# Design review: a nanobody against bacterial uracil-DNA glycosylase

The target was a bacterial uracil-DNA glycosylase, the repair enzyme that removes uracil from DNA. The site comprised a helix and loop near its C-terminus, together with neighbouring surface from earlier in the chain.

Target sequence: MSLSCLAPTLNLVHPDWQPHLSTALLAHLDHRLSARLESGETVYPPNPDILRALYDTGPADVKVVILGQDPYHGAGEACGLAFAVRRGIRIPPSLRNIYRELEDSLDISLPAHGDLSAWSHQGVLLLNTVLTVAADQAASHRSLGWQTLTDQLVQAVSSAPGARVFLLWGKDAHAKRHLVDDRRHLVLCAPHPSPLSAWRGFLGCGHFRQANDWLAEQGRLPVNWALEE

Starting nanobody (VHH): QVQLVESGGGLVQAGGSLRLSCAASGFTSSINFLAWFRRAPGKEREFVAAIIVSTGETFYTDSVKGRFTISRDHAKNTVSLQMNSLRPEDTAVYYCAAAPPSTRYLRDFIYWGQGTRVTVSA

Co-folded model of the target and the binder:
């Protein structure tokens, strides 16, 4: 079956995800996404980046899962990693609050860019639950079926050997807790880092240090949360 | 090339203290993590303590928490292990180790020093 929209991004996915990627579900998503493009929609992130969160590590090598909602809907912002933007793009407000929490809790300085590739390379799964969006229309692809796929990916990570950390920020992410075996994994919940909610407990939550303490206790190499300029 | 050279080992009585040092050189951006491991006679090498180079975060095996402190001196490019309240079971050869960010587990460090011997007498 030809996947006209998704083939470029699927070709770059780490091979260990392949057993968890339903051919029928991908064909369904590809068909619906193609229809949106043919109707004249501009879709973010760009086609090669839709599954970017799955490029660097397979499910067993994921150390930390961070769930986002849907991609940034502004031009040039969405890069395929939840919360992240490419270098040269203004750091979005939610990521700025993530950086404030990191700087405060770890006493470090973070760069003026929002490129989180270094986290992804270390096994941080930066996964939006919906992987595409129409330009300037937040949540516009919520009904395309992405959540069925991304729920299966979260379950694949939870079921893979080893213990890991799930960071669940905000009510939509909290609703995904049932996908995680919390007898084996560390699940940390907080309000969303959006400026609308971060003051209610995201700032001061300590999740990045707690994640590293847990990973070390499990014998895994902790995440270096620092980023280079 | 990465080079790690330990010093500060020796003989000490139980309850005493020692400070180990590791001079680290040849680092590139490939080094994310510095650690101390130890190998007691007849046992496998075990993790003792680690520090993340860029953040200063530290981690300890349970048996040394509260007694041992890992620290790094960025100016001198050294990592140290302050060992207090030493016990006979702390007797081991202590190794300085380093890992790149691609390392998955604490036990899989790839750069090692030659080791320095610590003997704790009853």

All structures and binding outcomes here were predicted by a model, and none was measured experimentally. Numbering runs sequentially along each chain, without an antibody scheme.

The starting nanobody lay across the target loop from G219 to N224. Its CDR3 loop met target G219, R220, L221 and D61, and CDR1 met L221, P222 and N224. CDR2 extended from target N224 to the helix bearing N212 and A216. This nanobody was the first working design, meaning the best so far, to which a script applied edits.

## 1. N32H, T55W, F59L and R104D

With N32H in CDR1, T55W and F59L in CDR2, and R104D in CDR3, the modelled interface deteriorated sharply. Binder R104 had formed a salt bridge with target D61, so aspartate may have turned attraction into repulsion. However, binder N32 had also hydrogen-bonded to target N224, while T55 and F59 had rested against target I108 and the N212 helix, respectively. The model could not place the variant reliably, and no single edit could be blamed.

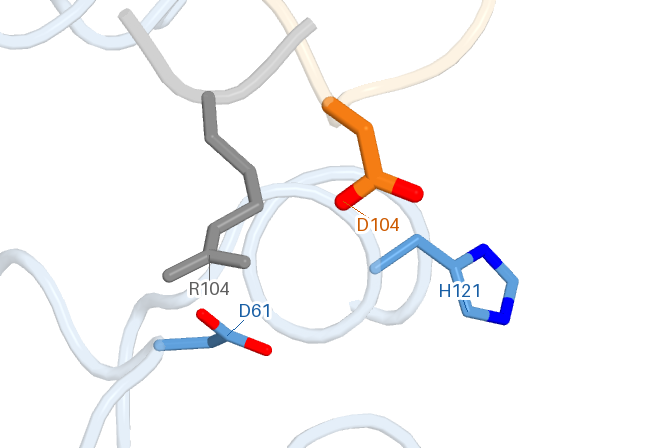
R104D is overlaid on the earlier design's pose near target D61 and H121, with the old side chain gray, the new one orange and target residues blue. In every panel, a dashed line is a polar contact in that particular model; only those that persist from model to model count as bonds in the text.

## 2. S102R

S102R alone, in CDR3, made the nanobody less likely to bind, by the model. The serine had no consistent target partner and the variant's placement was uncertain, so contacts did not explain the decline. The starting sequence remained the working design.

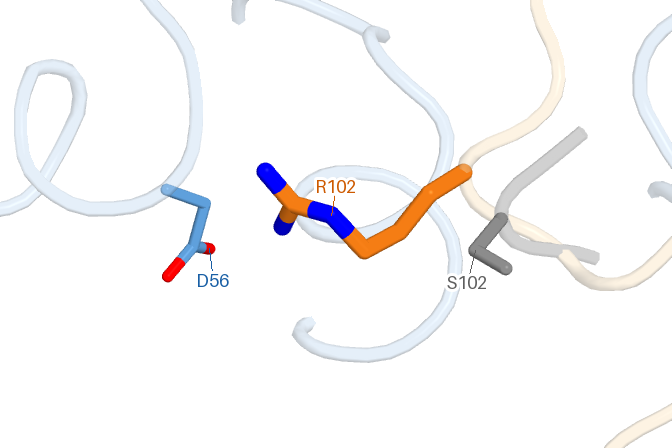
S102R is shown with target D56.

## 3. N32D, F59L, R104K and Y105V

Combining N32D, F59L, R104K and Y105V made predicted binding far less likely, and the edits were dropped. Lysine kept the positive charge facing target D61 but lacked arginine's broad hydrogen-bonding head. Valine removed the CDR3 tyrosine that had lain against target R220, leucine removed the ring beside target A216 and P222, and aspartate added a charge by target N224. Without a dependable pose, any of these remained a possible cause.

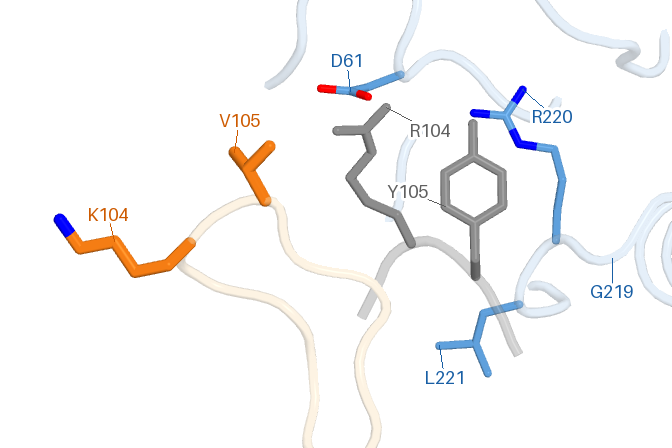
R104K and Y105V are overlaid on the earlier design's pose beside target D61, G219, R220 and L221.

## 4. F109A

The modelled interface improved greatly with F109A in CDR3. The phenylalanine had leaned on target L221, whereas alanine made no lasting target contact, and binder T103 also lost its contact with L221. Those losses did not explain the gain, although the bulky ring may have hindered CDR3 from settling against the target loop. F109A was carried forward.

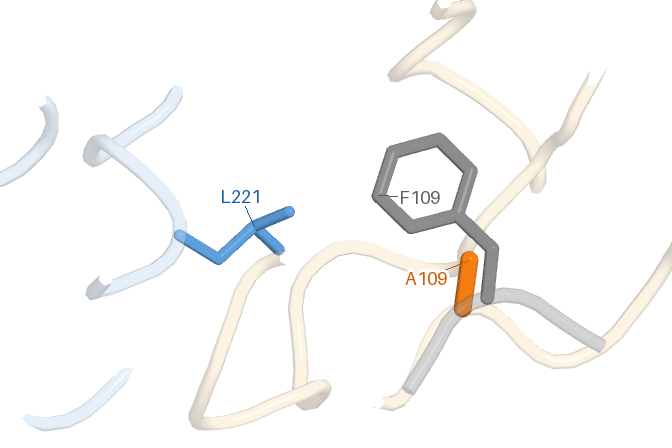
F109A is shown with target L221.

## 5. F33L

F33L in CDR1 left the design far less likely to bind, by the model, and was not kept. Binder F33 had covered target L221 and P222, a nonpolar patch suited to an aromatic ring. The variant had no reliable pose. Leucine is also hydrophobic, but may have filled the space poorly with the surrounding loops as they then stood.

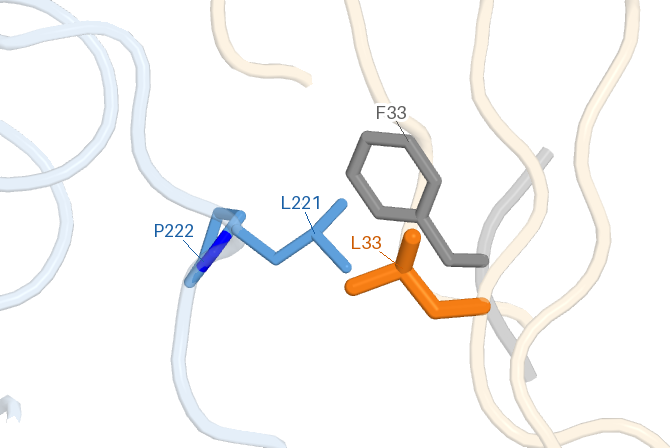
F33L is shown with target L221 and P222.

## 6. N32S, F33H, T103E and Y105E

N32S, F33H, T103E and Y105E together caused a large deterioration in the modelled interface. In CDR1, the edits shortened the hydrogen-bond partner of target N224 and put a more polar ring by target L221 and P222. In CDR3, glutamates replaced T103, which had a backbone hydrogen bond to target K63, and Y105, which had lain along target R220. Any attraction to those basic residues was apparently insufficient, as the model found no convincing arrangement. The working design was unchanged.

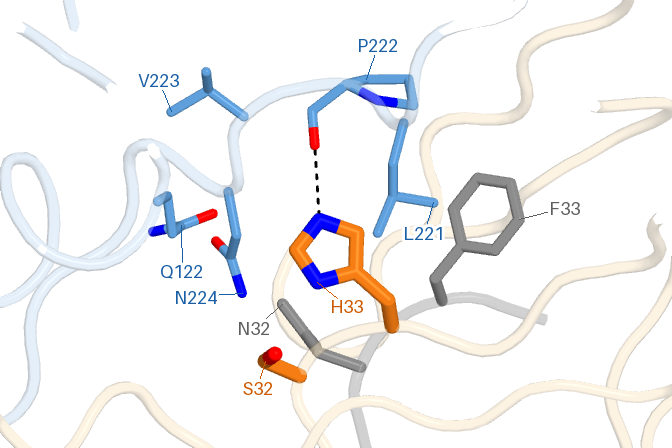
F33H and N32S are shown with target Q122 and L221 through N224.

## 7. S102R

Applied to the working design carrying F109A, S102R made predicted binding much less likely. Binder S102 had only grazed target H121. The long arginine may have been hard to accommodate in this version of CDR3, but the pose was too uncertain to tell. The edit was set aside.

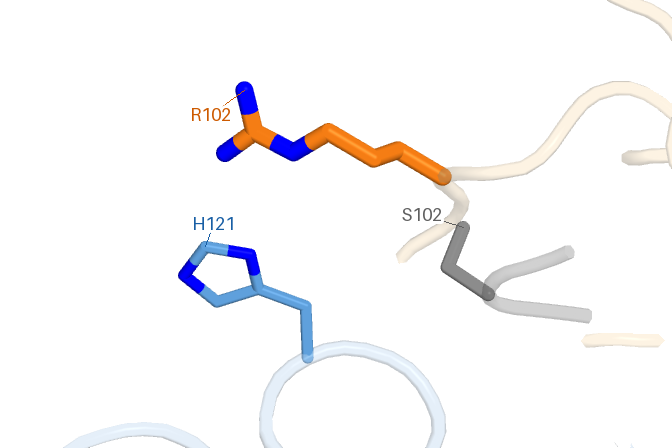
S102R is overlaid on the earlier design's pose beside target H121.

## 8. S54K, P100Y, R104H and L106D

The modelled interface deteriorated severely under S54K, P100Y, R104H and L106D, and none was retained. Binder L106 in CDR3 had nestled among target A216, G219, R220 and L221, where burying an aspartate would probably be costly. Histidine was unlikely to preserve the salt bridge to target D61. The other edits added bulk where binder S54 had hydrogen-bonded to target N224 and binder P100 had brushed target L221. No trustworthy pose emerged to test these explanations.

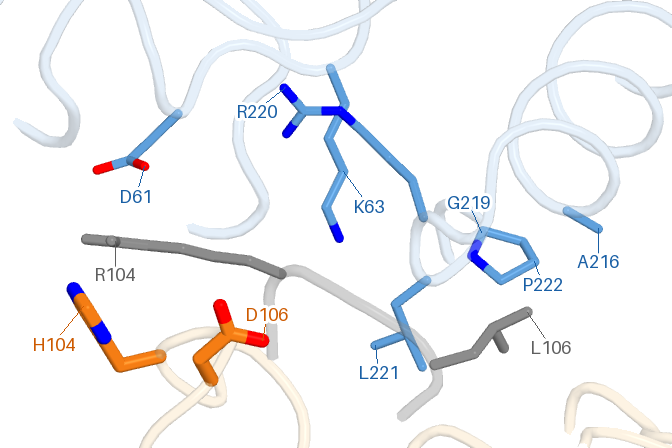
L106D and R104H are overlaid on the earlier design's pose near target D61, K63, A216 and G219 through P222.

## 9. L106F

By the model, L106F alone made the nanobody far less likely to bind. Besides its side-chain contacts, binder L106 had shared a backbone hydrogen bond with target G219. Phenylalanine preserved hydrophobicity yet could not be placed with confidence, suggesting that size and shape mattered here. Leucine stayed.

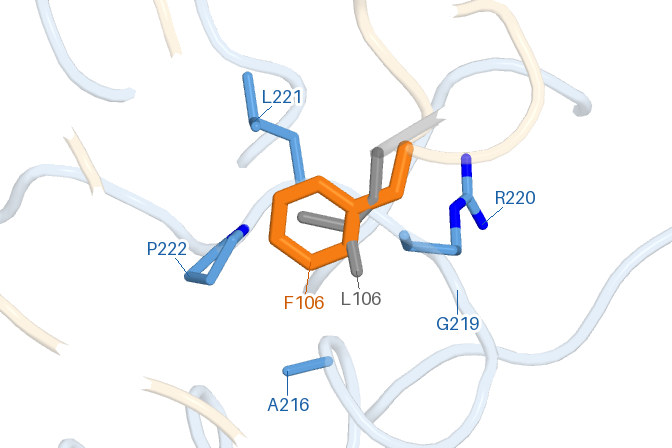
Binder L106F is shown with target A216 and G219 through P222.

## 10. S54L, F59Y, R104T and L106I

A steep deterioration of the modelled interface followed S54L, F59Y, R104T and L106I. The edits removed the hydroxyl that had bonded to target N224 and the charge that had paired with target D61. They also added a hydroxyl to the ring against the target helix and shifted the side-chain branch beside target G219. The pose was unresolved and the effects inseparable, and the working design stood.

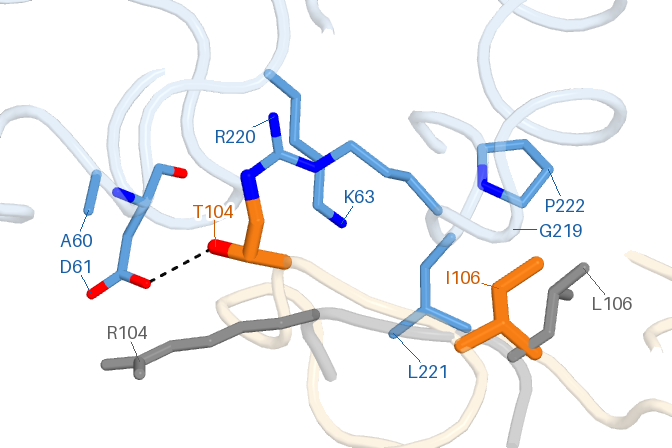
R104T and L106I are shown with target A60, D61, K63 and G219 through P222.

## 11. S54W

S54W in CDR2 sharply lowered the predicted likelihood of binding and was discarded. The small serine had hydrogen-bonded to target N224. Tryptophan could have cost that bond, crowded the target loop, or both, though the model gave no firm placement.

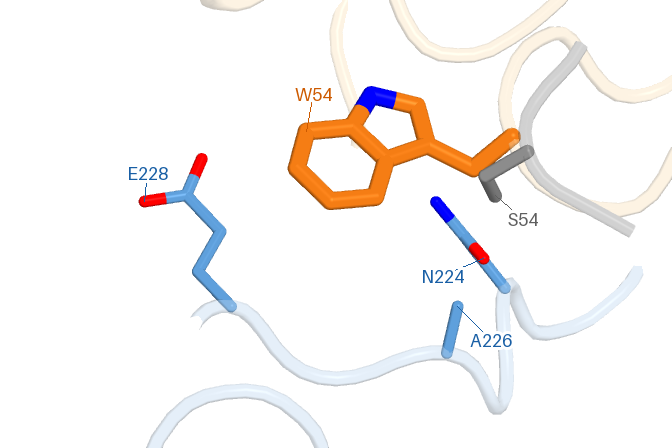
S54W is shown with target N224, A226 and E228.

## 12. S29N, I52Y, E57D and T103W

The design with S29N, I52Y, E57D and T103W was far less likely to bind, by the model, and went no further. Binder E57 in CDR2 had touched target L106 and hydrogen-bonded to target N212, a reach that aspartate might not match. Large rings replaced binder I52 beside target N224 and binder T103 beside target K63. Binder S29 in CDR1 had merely skimmed target E228. With no credible pose, lost reach and crowding were only inferences.

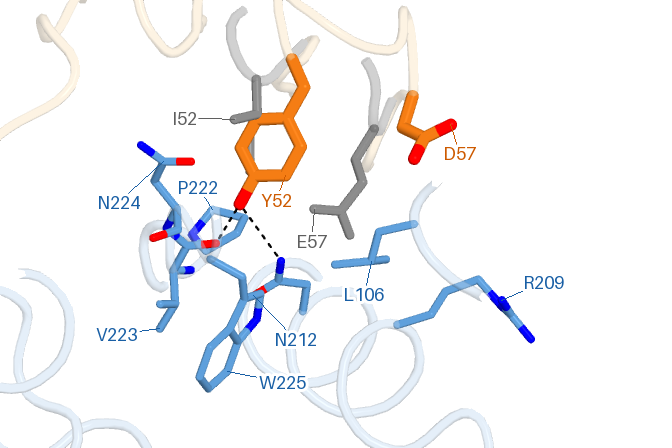
I52Y and E57D are shown with target L106, R209, N212 and P222 through W225.

## 13. F33L, P100G, S102R and I110D

With F33L in CDR1 and P100G, S102R and I110D in CDR3, the modelled interface improved. Binder L33 kept the contacts with target L221 and P222, and binder R102 settled against target H121. Binder G100, like the proline, only brushed target L221, and position 110 still had no steady partner. Elsewhere, binder N32 gained a hydrogen bond to target Q122 and binder A99 met target L221, while binder L106 lost contact with target A216.

F33L and S102R had each been harmful alone, so their effects depended on context. Glycine may have freed CDR3 to accommodate them, but no variant isolated its role. All four edits entered the working design.

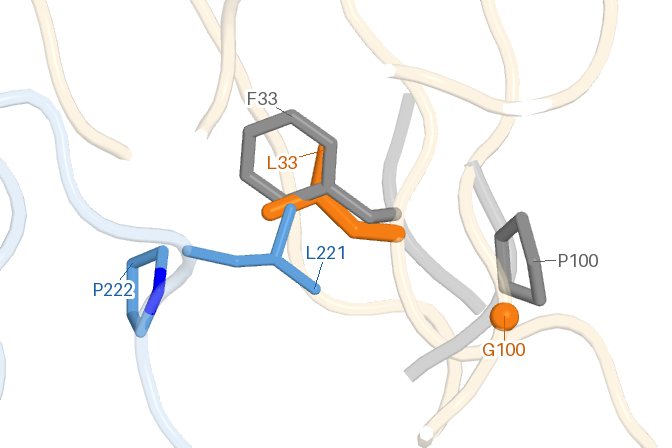
F33L and P100G are shown with target L221 and P222.

## 14. S54H, E57S, A99F and P101S

Adding S54H and E57S in CDR2 and A99F and P101S in CDR3 made the modelled interface deteriorate greatly. Binder H54 kept the hydrogen bond to target N224, binder N32 gained one to the same residue, and binder F99 still met target L221. However, S57 lost the bond to target N212 and scarcely reached target L106, while S101 had only glancing contact with target Q122, where proline had rested. Binder L106 also lost contact with target R220. These losses plausibly outweighed the gains, and the edits were not kept.

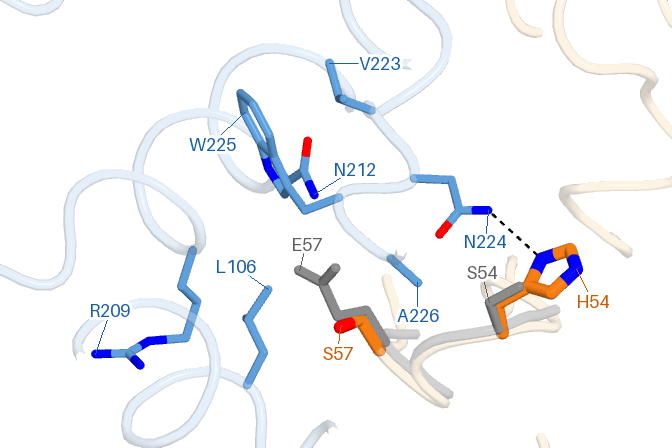
S54H and E57S are shown with target L106, R209, N212 and V223 through A226.

## The final design and what the predictions favor

Design 13 ranked best, carrying F33L, P100G, S102R, F109A and I110D. Its interface was confidently predicted, and by the model it was far more likely to bind than the start.

Final sequence: QVQLVESGGGLVQAGGSLRLSCAASGFTSSINLLAWFRRAPGKEREFVAAIIVSTGETFYTDSVKGRFTISRDHAKNTVSLQMNSLRPEDTAVYYCAAAGPRTRYLRDADYWGQGTRVTVSA

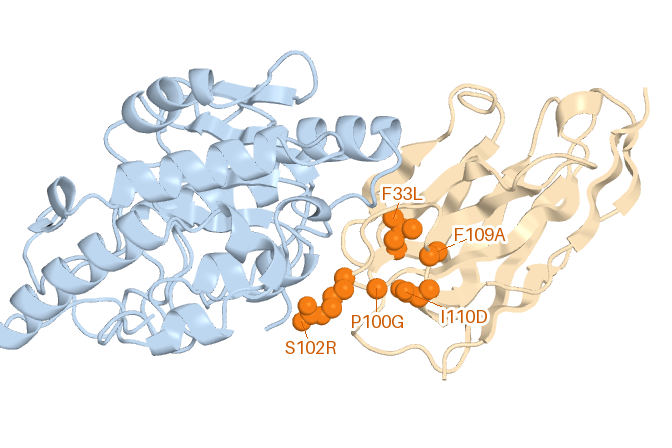
The final complex is shown with the target pale blue, the binder pale orange and side chains that differ from the start as orange spheres.

The predictions favored nonpolar cover for target L221 and P222, supplied by binder L33, F59, A99 and L106. Backbone hydrogen bonds held CDR3 along that loop, from binder R104 to target L221 and from binder L106 to target G219.

Around this core, they favored polar side chains of suitable reach: a small S54 for target N224, N32 for target Q122, a longer E57 for target N212, R104 for target D61 and Y105 for target R220. Most of these were edited only in groups, so their individual importance remained uncertain.

The clearest things to avoid were tryptophan at binder position 54 and phenylalanine at 106 or 109. Every design replacing binder R104 or F59 also fared far worse, though always alongside other edits. F33L and S102R were favored only in combination with P100G and I110D, so the predictions supported keeping those four together.